Q: What is the target, and where does the binder sit?

A: The target is uL22, a protein of the large ribosomal subunit. A 71-residue minibinder lays two helices against a mostly helical site that mixes hydrophobic, polar and positively charged side chains. All structures and binding effects here are computed predictions, not experimental findings.

Q: The target sequence is: MSKALLRFVRLSPTKARLIARQIQGMNAELAIASLEFTPNKAARVLSKVVASAVANGSLDAKSALIVSCRVDAGPVLRRSIPRAKGRATAIRKPTSHVFVEVAEGKEMKSSKSHKKNQAEGK

The starting binder is: DDDEEELREMMRLLALISVVRILQAIYNIRAEGRENGESPEEIRRRIAEAVGRILEMLAEALRELLAEADQ

A model of the two together, with the target as the first chain:
Amino acid sequence: MSKALLRFVRLSPTKARLIARQIQGMNAELAIASLEFTPNKAARVLSKVVASAVANGSLDAKSALIVSCRVDAGPVLRRSIPRAKGRATAIRKPTSHVFVEVAEGKEMKSSKSHKKNQAEGK
Amino acid sequence: DDDEEELREMMRLLALISVVRILQAIYNIRAEGRENGESPEEIRRRIAEAVGRILEMLAEALRELLAEADQ
Repeated sequence: MSKALLRFVRLSPTKARLIARQIQGMNAELAIASLEFTPNKAARVLSKVVASAVANGSLDAKSALIVSCRVDAGPVLRRSIPRAKGRATAIRKPTSHVFVEVAEGKEMKSSKSHKKNQAEGK
Repeated sequence: DDDEEELREMMRLLALISVVRILQAIYNIRAEGRENGESPEEIRRRIAEAVGRILEMLAEALRELLAEADQ
């Protein structure tokens, strides 16, 4: 199992979560390729975090699965846009924390194989 | 305009991911079913269930995306 976390990213948590939910359970290589296919800021960030999680565990993306992809809302940054001298307009910029966890692709098969447990029963 | 283009971009991305997930699910379920000796009927049923779940997730994501765009 391997993880990557990227905090304080300038992304809308709502939009990023839509993508994050869709890539859960995907093969990491396929997810990275899919995210990079369409130009989208949240997709690029998620692709990068997935790739980092794979690299952190020295996993092969071809065999790694995305076990968890979660986006948490971070602080909302306030910015000022300069206008006429001495005045500024306040702007809110949401941030997100992106967490990705990946594991070897065969984990589920080996732990859930039938039989040897003939059902413990209850 | 820019919001509309982003909306289309997001819809395309969500649909692409769903297609890829469906193909992965079909491949994996067939491989596992052959390994476990499952009947073709059992394999088809499991595929239909997996596809249904993926499509339901896509529908939910699209509804949320469209609701966001309505703001």

Each trial modifies the best design so far, called the reference, and residues belong to the binder unless introduced as the target's. What does E6L+L13D+M57N+E64R do?

A: Glu6 forms a salt bridge with target Lys15, Leu13 touches target Ile19 and Thr38, and the Met57 backbone hydrogen-bonds to target Gln22. Glu64 rests on target Leu18 and pairs with target Arg21. The set is predicted to be severely damaging, leaving no reliable pose. Placing a charge beside hydrophobic surface and removing salt bridges may both contribute.

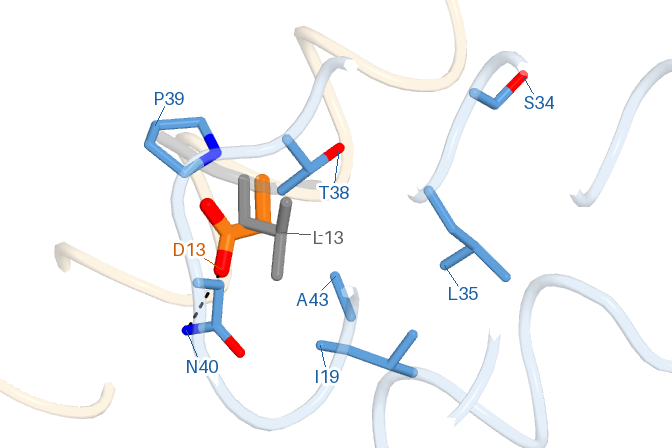
L13D near target Ile19, Leu35 and Thr38, with the old side chain gray, the new one orange and target residues blue. In every panel, a dashed line is a polar contact in that particular model; the text counts only contacts that most of the models share.

Q: What about I17W+N36T+L58Q+E68Q?

A: Ile17 nestles against target Gln22, Ile23 and Met26, Leu58 grazes target Gln22, Glu68 touches target Thr14, and Asn36 has no stable contact. The modelled interaction gets weaker. Trp17 additionally reaches target Ser34, Leu35 and Thr38, and Gln58 hydrogen-bonds to target Gln22, but Leu16 and Val20 lose packing. The bulky indole may lift its neighbors away.

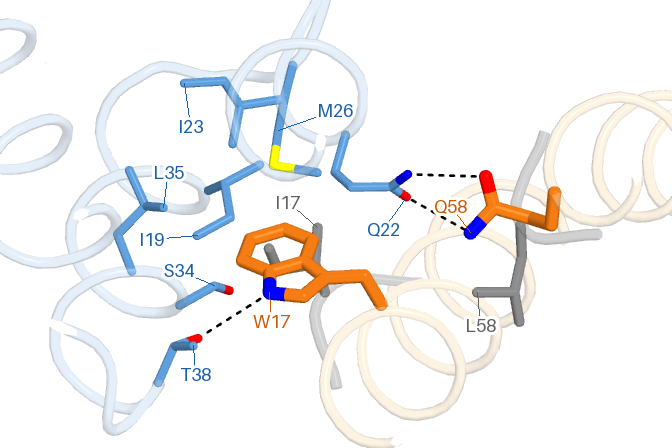
I17W and L58Q with target Gln22, Ile23, Met26 and Thr38.

Q: And L16Y alone?

A: Leu16 lies against target Ser34 and Phe37. The substitution is predicted to be neutral, so the reference stays. Tyrosine keeps only target Phe37, suggesting some latitude in shape here.

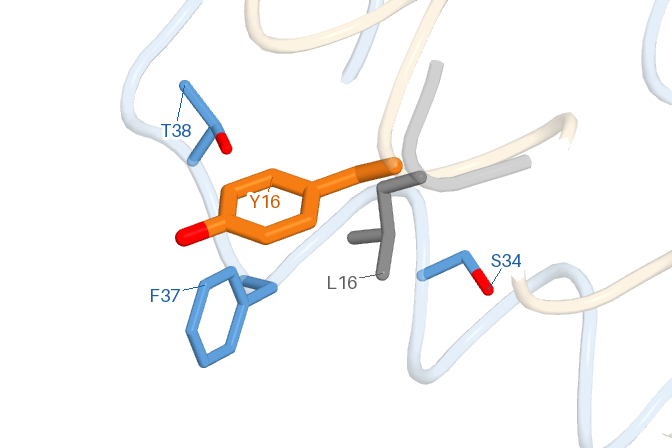
L16Y beside target Ser34, Phe37 and Thr38.

Q: How does L14W fare?

A: Leu14 contacts target Leu18 and Gln22. Tryptophan is computed to be highly unfavorable, and the binder cannot be placed with confidence. The space is probably too tight for its rings.

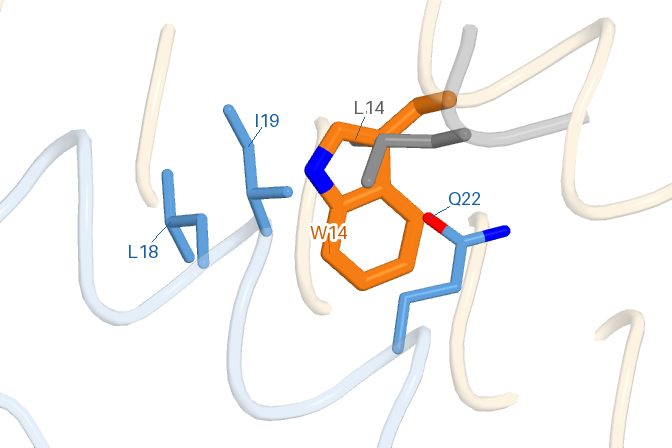
L14W beside target Leu18, Ile19 and Gln22.

Q: What happens with E6H+R21I+L58F?

A: Glu6 pairs with target Lys15, and Leu58 skims target Gln22. Binder Arg21 hydrogen-bonds to that glutamine's backbone and leans on target Met26. This variant ranks worse. The pose shifts, His6 disengages, and Glu9 takes over the salt bridge. Ile21 touches target Gln22 and Met26 without the hydrogen bond, whose loss may be part of the cost.

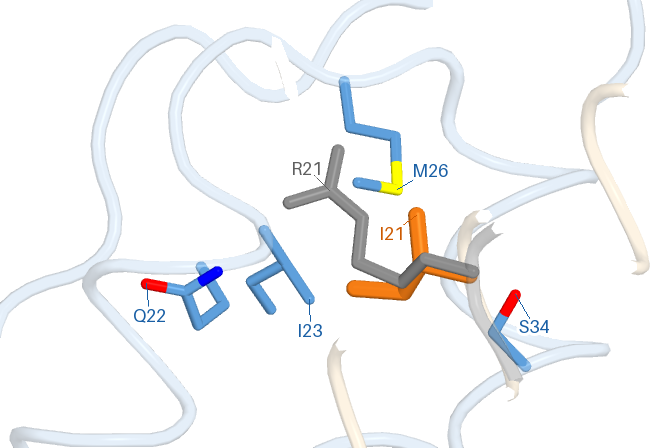
R21I near target Gln22 and Met26, with the old binder laid onto the new pose.

Q: What of E9R+L13F+E64R?

A: Glu9 brushes target Thr38, Pro39 and Asn40, Leu13 meets target Ile19 and Thr38, and Glu64 pairs with target Arg21. The combination is predicted to be strongly deleterious. No dependable pose emerges, but crowding at position 13 and repulsion between arginines are plausible causes.

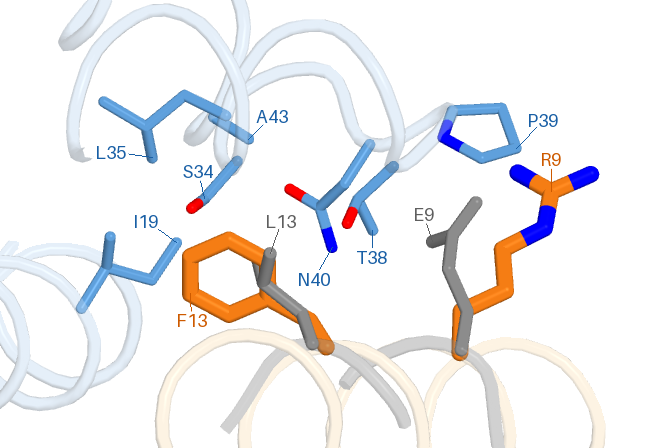
L13F and E9R near target Ile19, Thr38, Pro39 and Asn40.

Q: How about Q24H+N36I+A61D?

A: Gln24 hydrogen-bonds to the backbone of target Asn27, Asn36 has no steady partner, and Ala61 just reaches target Leu18 and Gln22. The ranking hardly moves, and the set is not kept. Asp61 forms a salt bridge with target Arg21 and a hydrogen bond with target Gln22, while His24 trades the backbone bond for packing against target Leu30. Gains and losses may cancel.

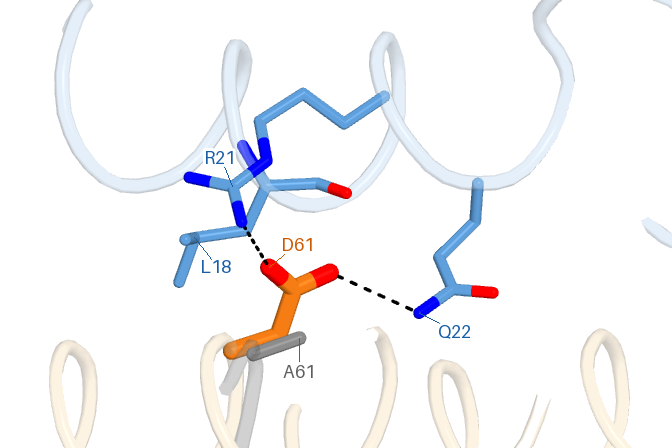
A61D with target Leu18, Arg21 and Gln22.

Q: What does R21P do?

A: Binder Arg21 engages target Met26 and the backbone of target Gln22. The modelled interaction gets much weaker, with no trustworthy pose. Proline removes the hydrogen-bonding side chain and probably distorts the first helix too.

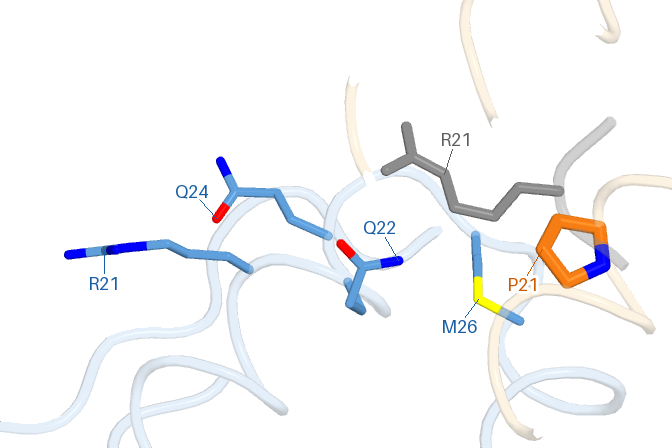
R21P near target Gln22 and Met26.

Q: And E6Y+E9Y+L13N+N36I?

A: Glu6 pairs with target Lys15, Glu9 skirts the loop around target Pro39, Leu13 touches target Ile19 and Thr38, and Asn36 makes no lasting contact. The design ranks far worse, and its placement is uncertain. A lost salt bridge and a polar amide beside target Ile19 could each be responsible.

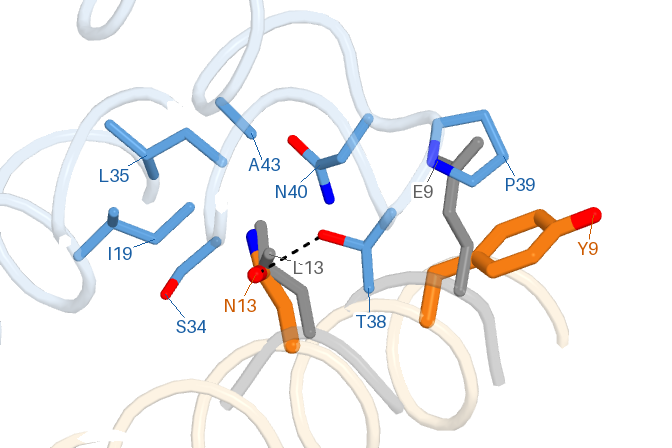
L13N and E9Y near target Ile19, Thr38 and Pro39.

Q: What comes of E6D+E9Q+N36D?

A: Again Glu6 holds target Lys15, Glu9 grazes the target loop, and Asn36 lacks a partner. These substitutions are predicted to be tolerated, without displacing the reference. Asp6 keeps the salt bridge, Gln9 hydrogen-bonds to the backbone of target Pro39, and Leu13 gains target Leu35. Retaining the charge at position 6 may help preserve the fit.

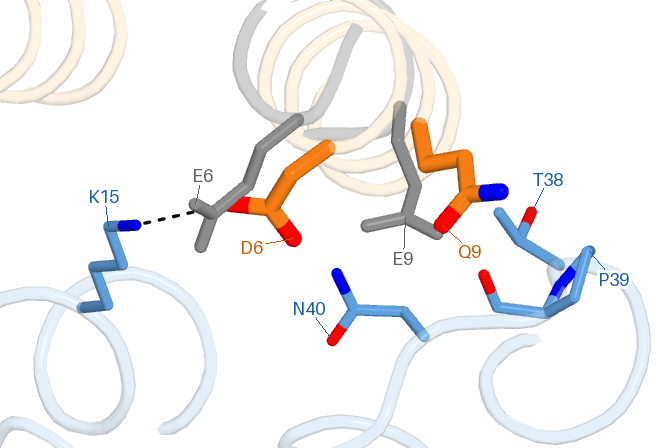
E9Q and E6D with target Lys15 and Pro39.

Q: How does L14F+I17R+R21A+L65V compare?

A: Leu14 and Leu65 share target Leu18, while Ile17 and Arg21 both engage target Gln22 and Met26. The set is computed to be unfavorable. In a shifted pose, Phe14 and Val65 still meet target Leu18, but Arg17 keeps only target Gln22, Ala21 loses contact, and Leu13 leaves its partners. Poorer coverage of the hydrophobic patch is a likely reason.

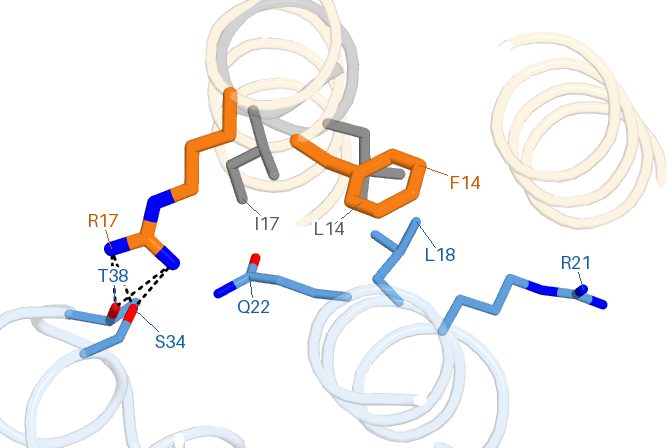
I17R and L14F near target Leu18, Arg21 and Gln22, with the old binder laid onto the new pose.

Q: What about R21L+L58I+E64K?

A: Binder Arg21 bonds to the backbone of target Gln22, Leu58 brushes that residue, and Glu64 pairs with the target's own Arg21. The result is predicted to be very damaging, and no clear pose remains. Losing the hydrogen bond while turning an attraction into a repulsion could explain it.

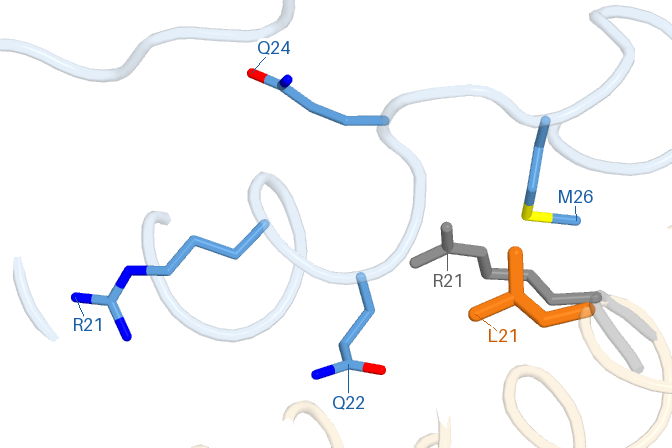
R21L near target Gln22 and Met26, with the variant laid onto the earlier design's pose.

Q: What does D1S do?

A: Asp1 sits in the N-terminal loop without a stable target contact. Serine is predicted to be beneficial, and this design becomes the reference. Ser1 has no steady partner either, so the contacts do not explain the gain.

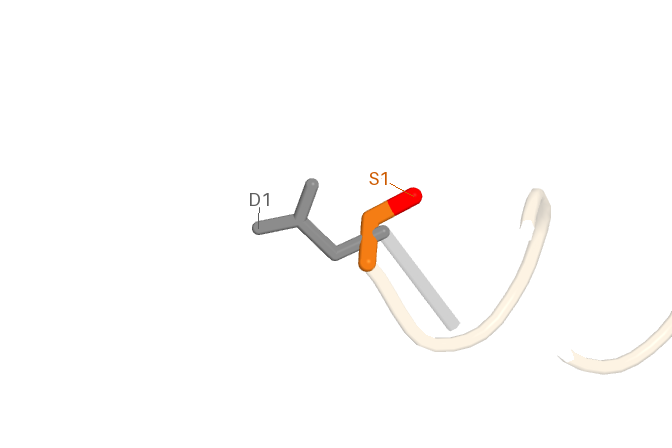
D1S, with no target residue close enough to be drawn.

Q: And L13A+M57E+E68L on that background?

A: Here Leu13 touches target Ile19, Thr38, Asn40 and Ala43, the Met57 backbone bonds to target Gln22, and Glu68 meets target Thr14. The modelled interaction gets stronger, and all three carry forward. Ala13 keeps only target Thr38, Glu57 just grazes target Gln22, and Leu68 stays on target Thr14. Leu16 gains target Thr38, and binder Arg21 adds a hydrogen bond to target Gln22. A small nonpolar residue at 13 may let the helix settle, though its effect is not isolated.

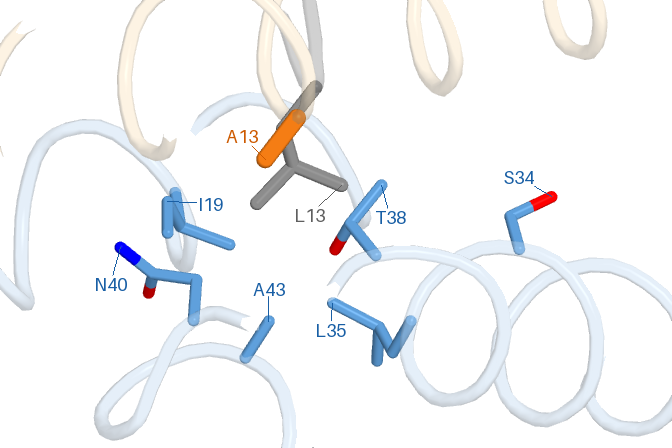
L13A with target Ile19, Thr38, Asn40 and Ala43.

Q: How does A31R fare?

A: Ala31 has no persistent contact. Arginine is predicted to be neutral and is not adopted. It lies near target Lys109, a like charge, which presumably offers no attraction.

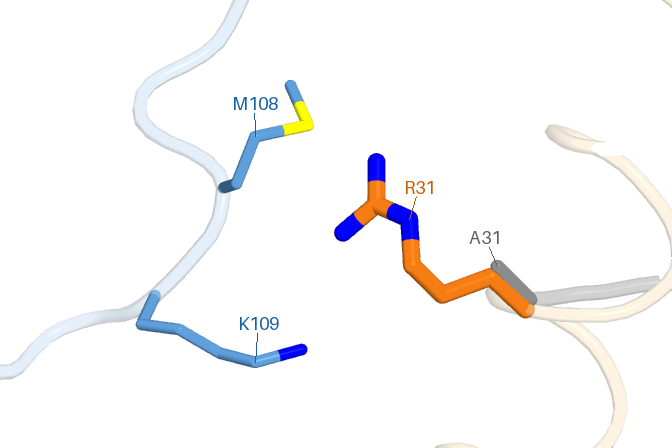
A31R near target Met108 and Lys109.

Q: What happens with L7Y+E9Q+L16F+L23Y?

A: Leu7 and Leu23 lack steady partners, Glu9 skims target Pro39 and Asn40, and Leu16 rests on target Phe37 and Thr38. The set is computed to be favorable and gives the new reference. Tyr7 lies against target Lys15, Gln9 bonds to the backbone of target Pro39, and Phe16 adds target Ser34. Tyr23 has no stable contact, while Gln24 gains target Gly25 and Met26. Several modest additions may together broaden the interface.

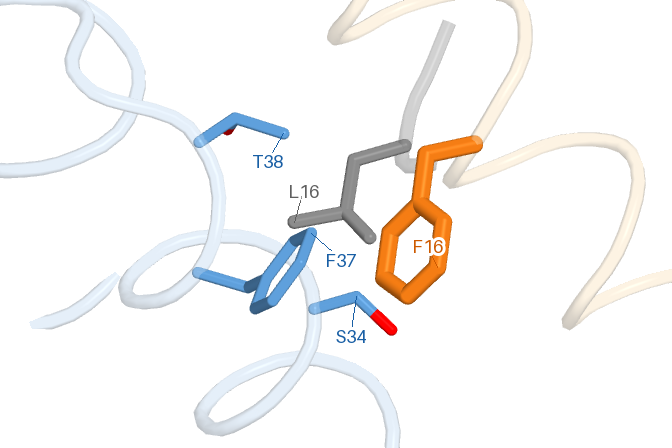
L16F beside target Ser34, Phe37 and Thr38.

Q: What of V20A+I26R+A31R?

A: Val20 touches target Met26, Leu30 and Ser34, whereas Ile26 and Ala31 have no regular contact. The trio is predicted to be advantageous and joins the reference. Ala20 keeps only target Leu30, Arg26 stays unengaged, and Arg31 meets target Lys106 despite their like charges. Ile17 gains target Leu35 and Leu68 gains target Lys15, although Leu14 and Phe16 lose some packing. The smaller Ala20 may let the helix reseat, but credit cannot be assigned.

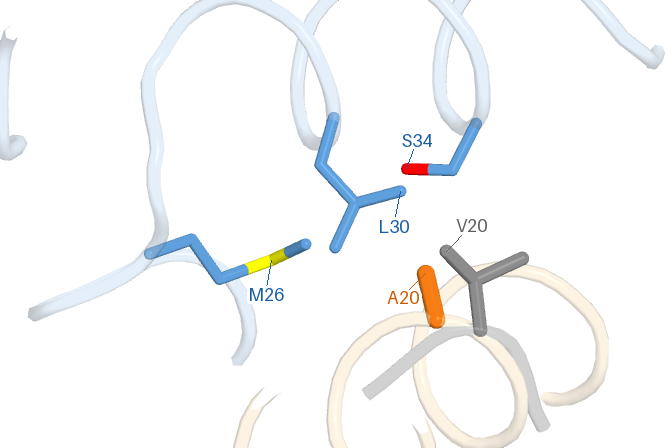
V20A with target Met26, Leu30 and Ser34.

Q: And L58N?

A: Leu58 only brushes target Gln22. The variant ranks about level, so leucine stays. Asparagine makes the same glancing contact, suggesting that this position contributes little.

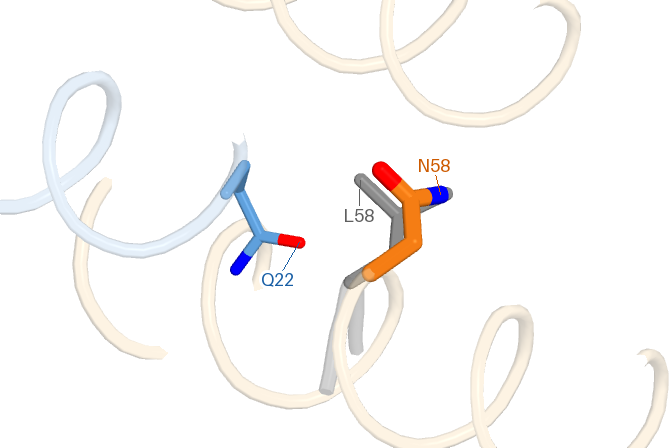
L58N beside target Gln22.

Q: How about F16I?

A: Phe16 lies against target Phe37 and Thr38. Isoleucine is predicted to be neutral, leaving the reference unchanged. It keeps target Thr38 and exchanges target Phe37 for target Ser34, apparently an even trade.

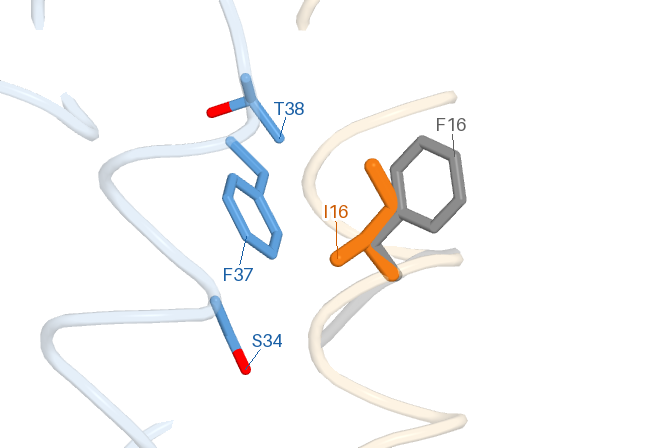
F16I beside target Ser34, Phe37 and Thr38.

Q: Which design is best overall?

A: It carries D1S+L7Y+E9Q+L13A+L16F+V20A+L23Y+I26R+A31R+M57E+E68L, ranks far better than the start, and has a confidently predicted interface. Its sequence is: SDDEEEYRQMMRALAFISVARIYQARYNIRREGRENGESPEEIRRRIAEAVGRILEELAEALRELLALADQ

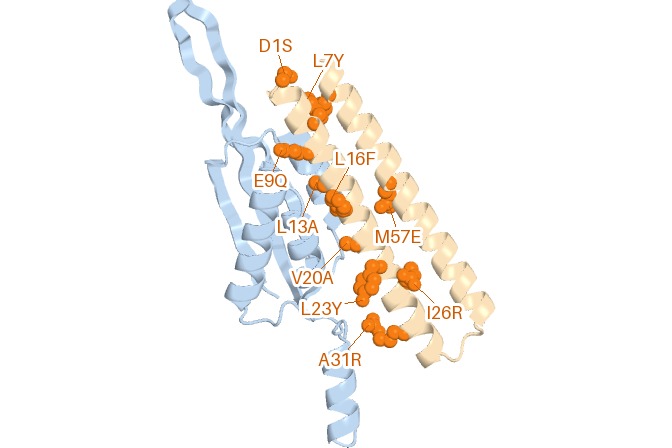
The whole final complex, with the target pale blue, the binder pale orange and side chains that differ from the start as orange spheres.

Q: What does this target want from a binder?

A: The predictions favor a hydrophobic stripe on the first helix: Met10 and Leu14 on target Ile19, Ile17 on target Ile23 and Leu35, and an aromatic or aliphatic residue at 16 near target Phe37 and Thr38. Alanine suits positions 13 and 20, though both substitutions come with others. On the second helix, Leu65 covers target Leu18, and Leu68 covers target Thr14 and Lys15.

Around that core, they favor acidic residues at 6 and 64, facing target Lys15 and Arg21, and hydrogen-bonding side chains at 21 and 24, reaching the backbone of target Gln22, Gly25 and Asn27. At the edges, Tyr7 meets target Lys15, Gln9 meets target Pro39, Tyr23 and Tyr27 lie against target Met108, and Glu35 pairs with target Lys106.

They most clearly disfavor tryptophan at 14 and proline at 21. On the less certain evidence of combined substitutions, they also argue against aspartate, asparagine or phenylalanine at 13, tryptophan or arginine at 17, nonpolar residues at 21, and a positive charge at 64.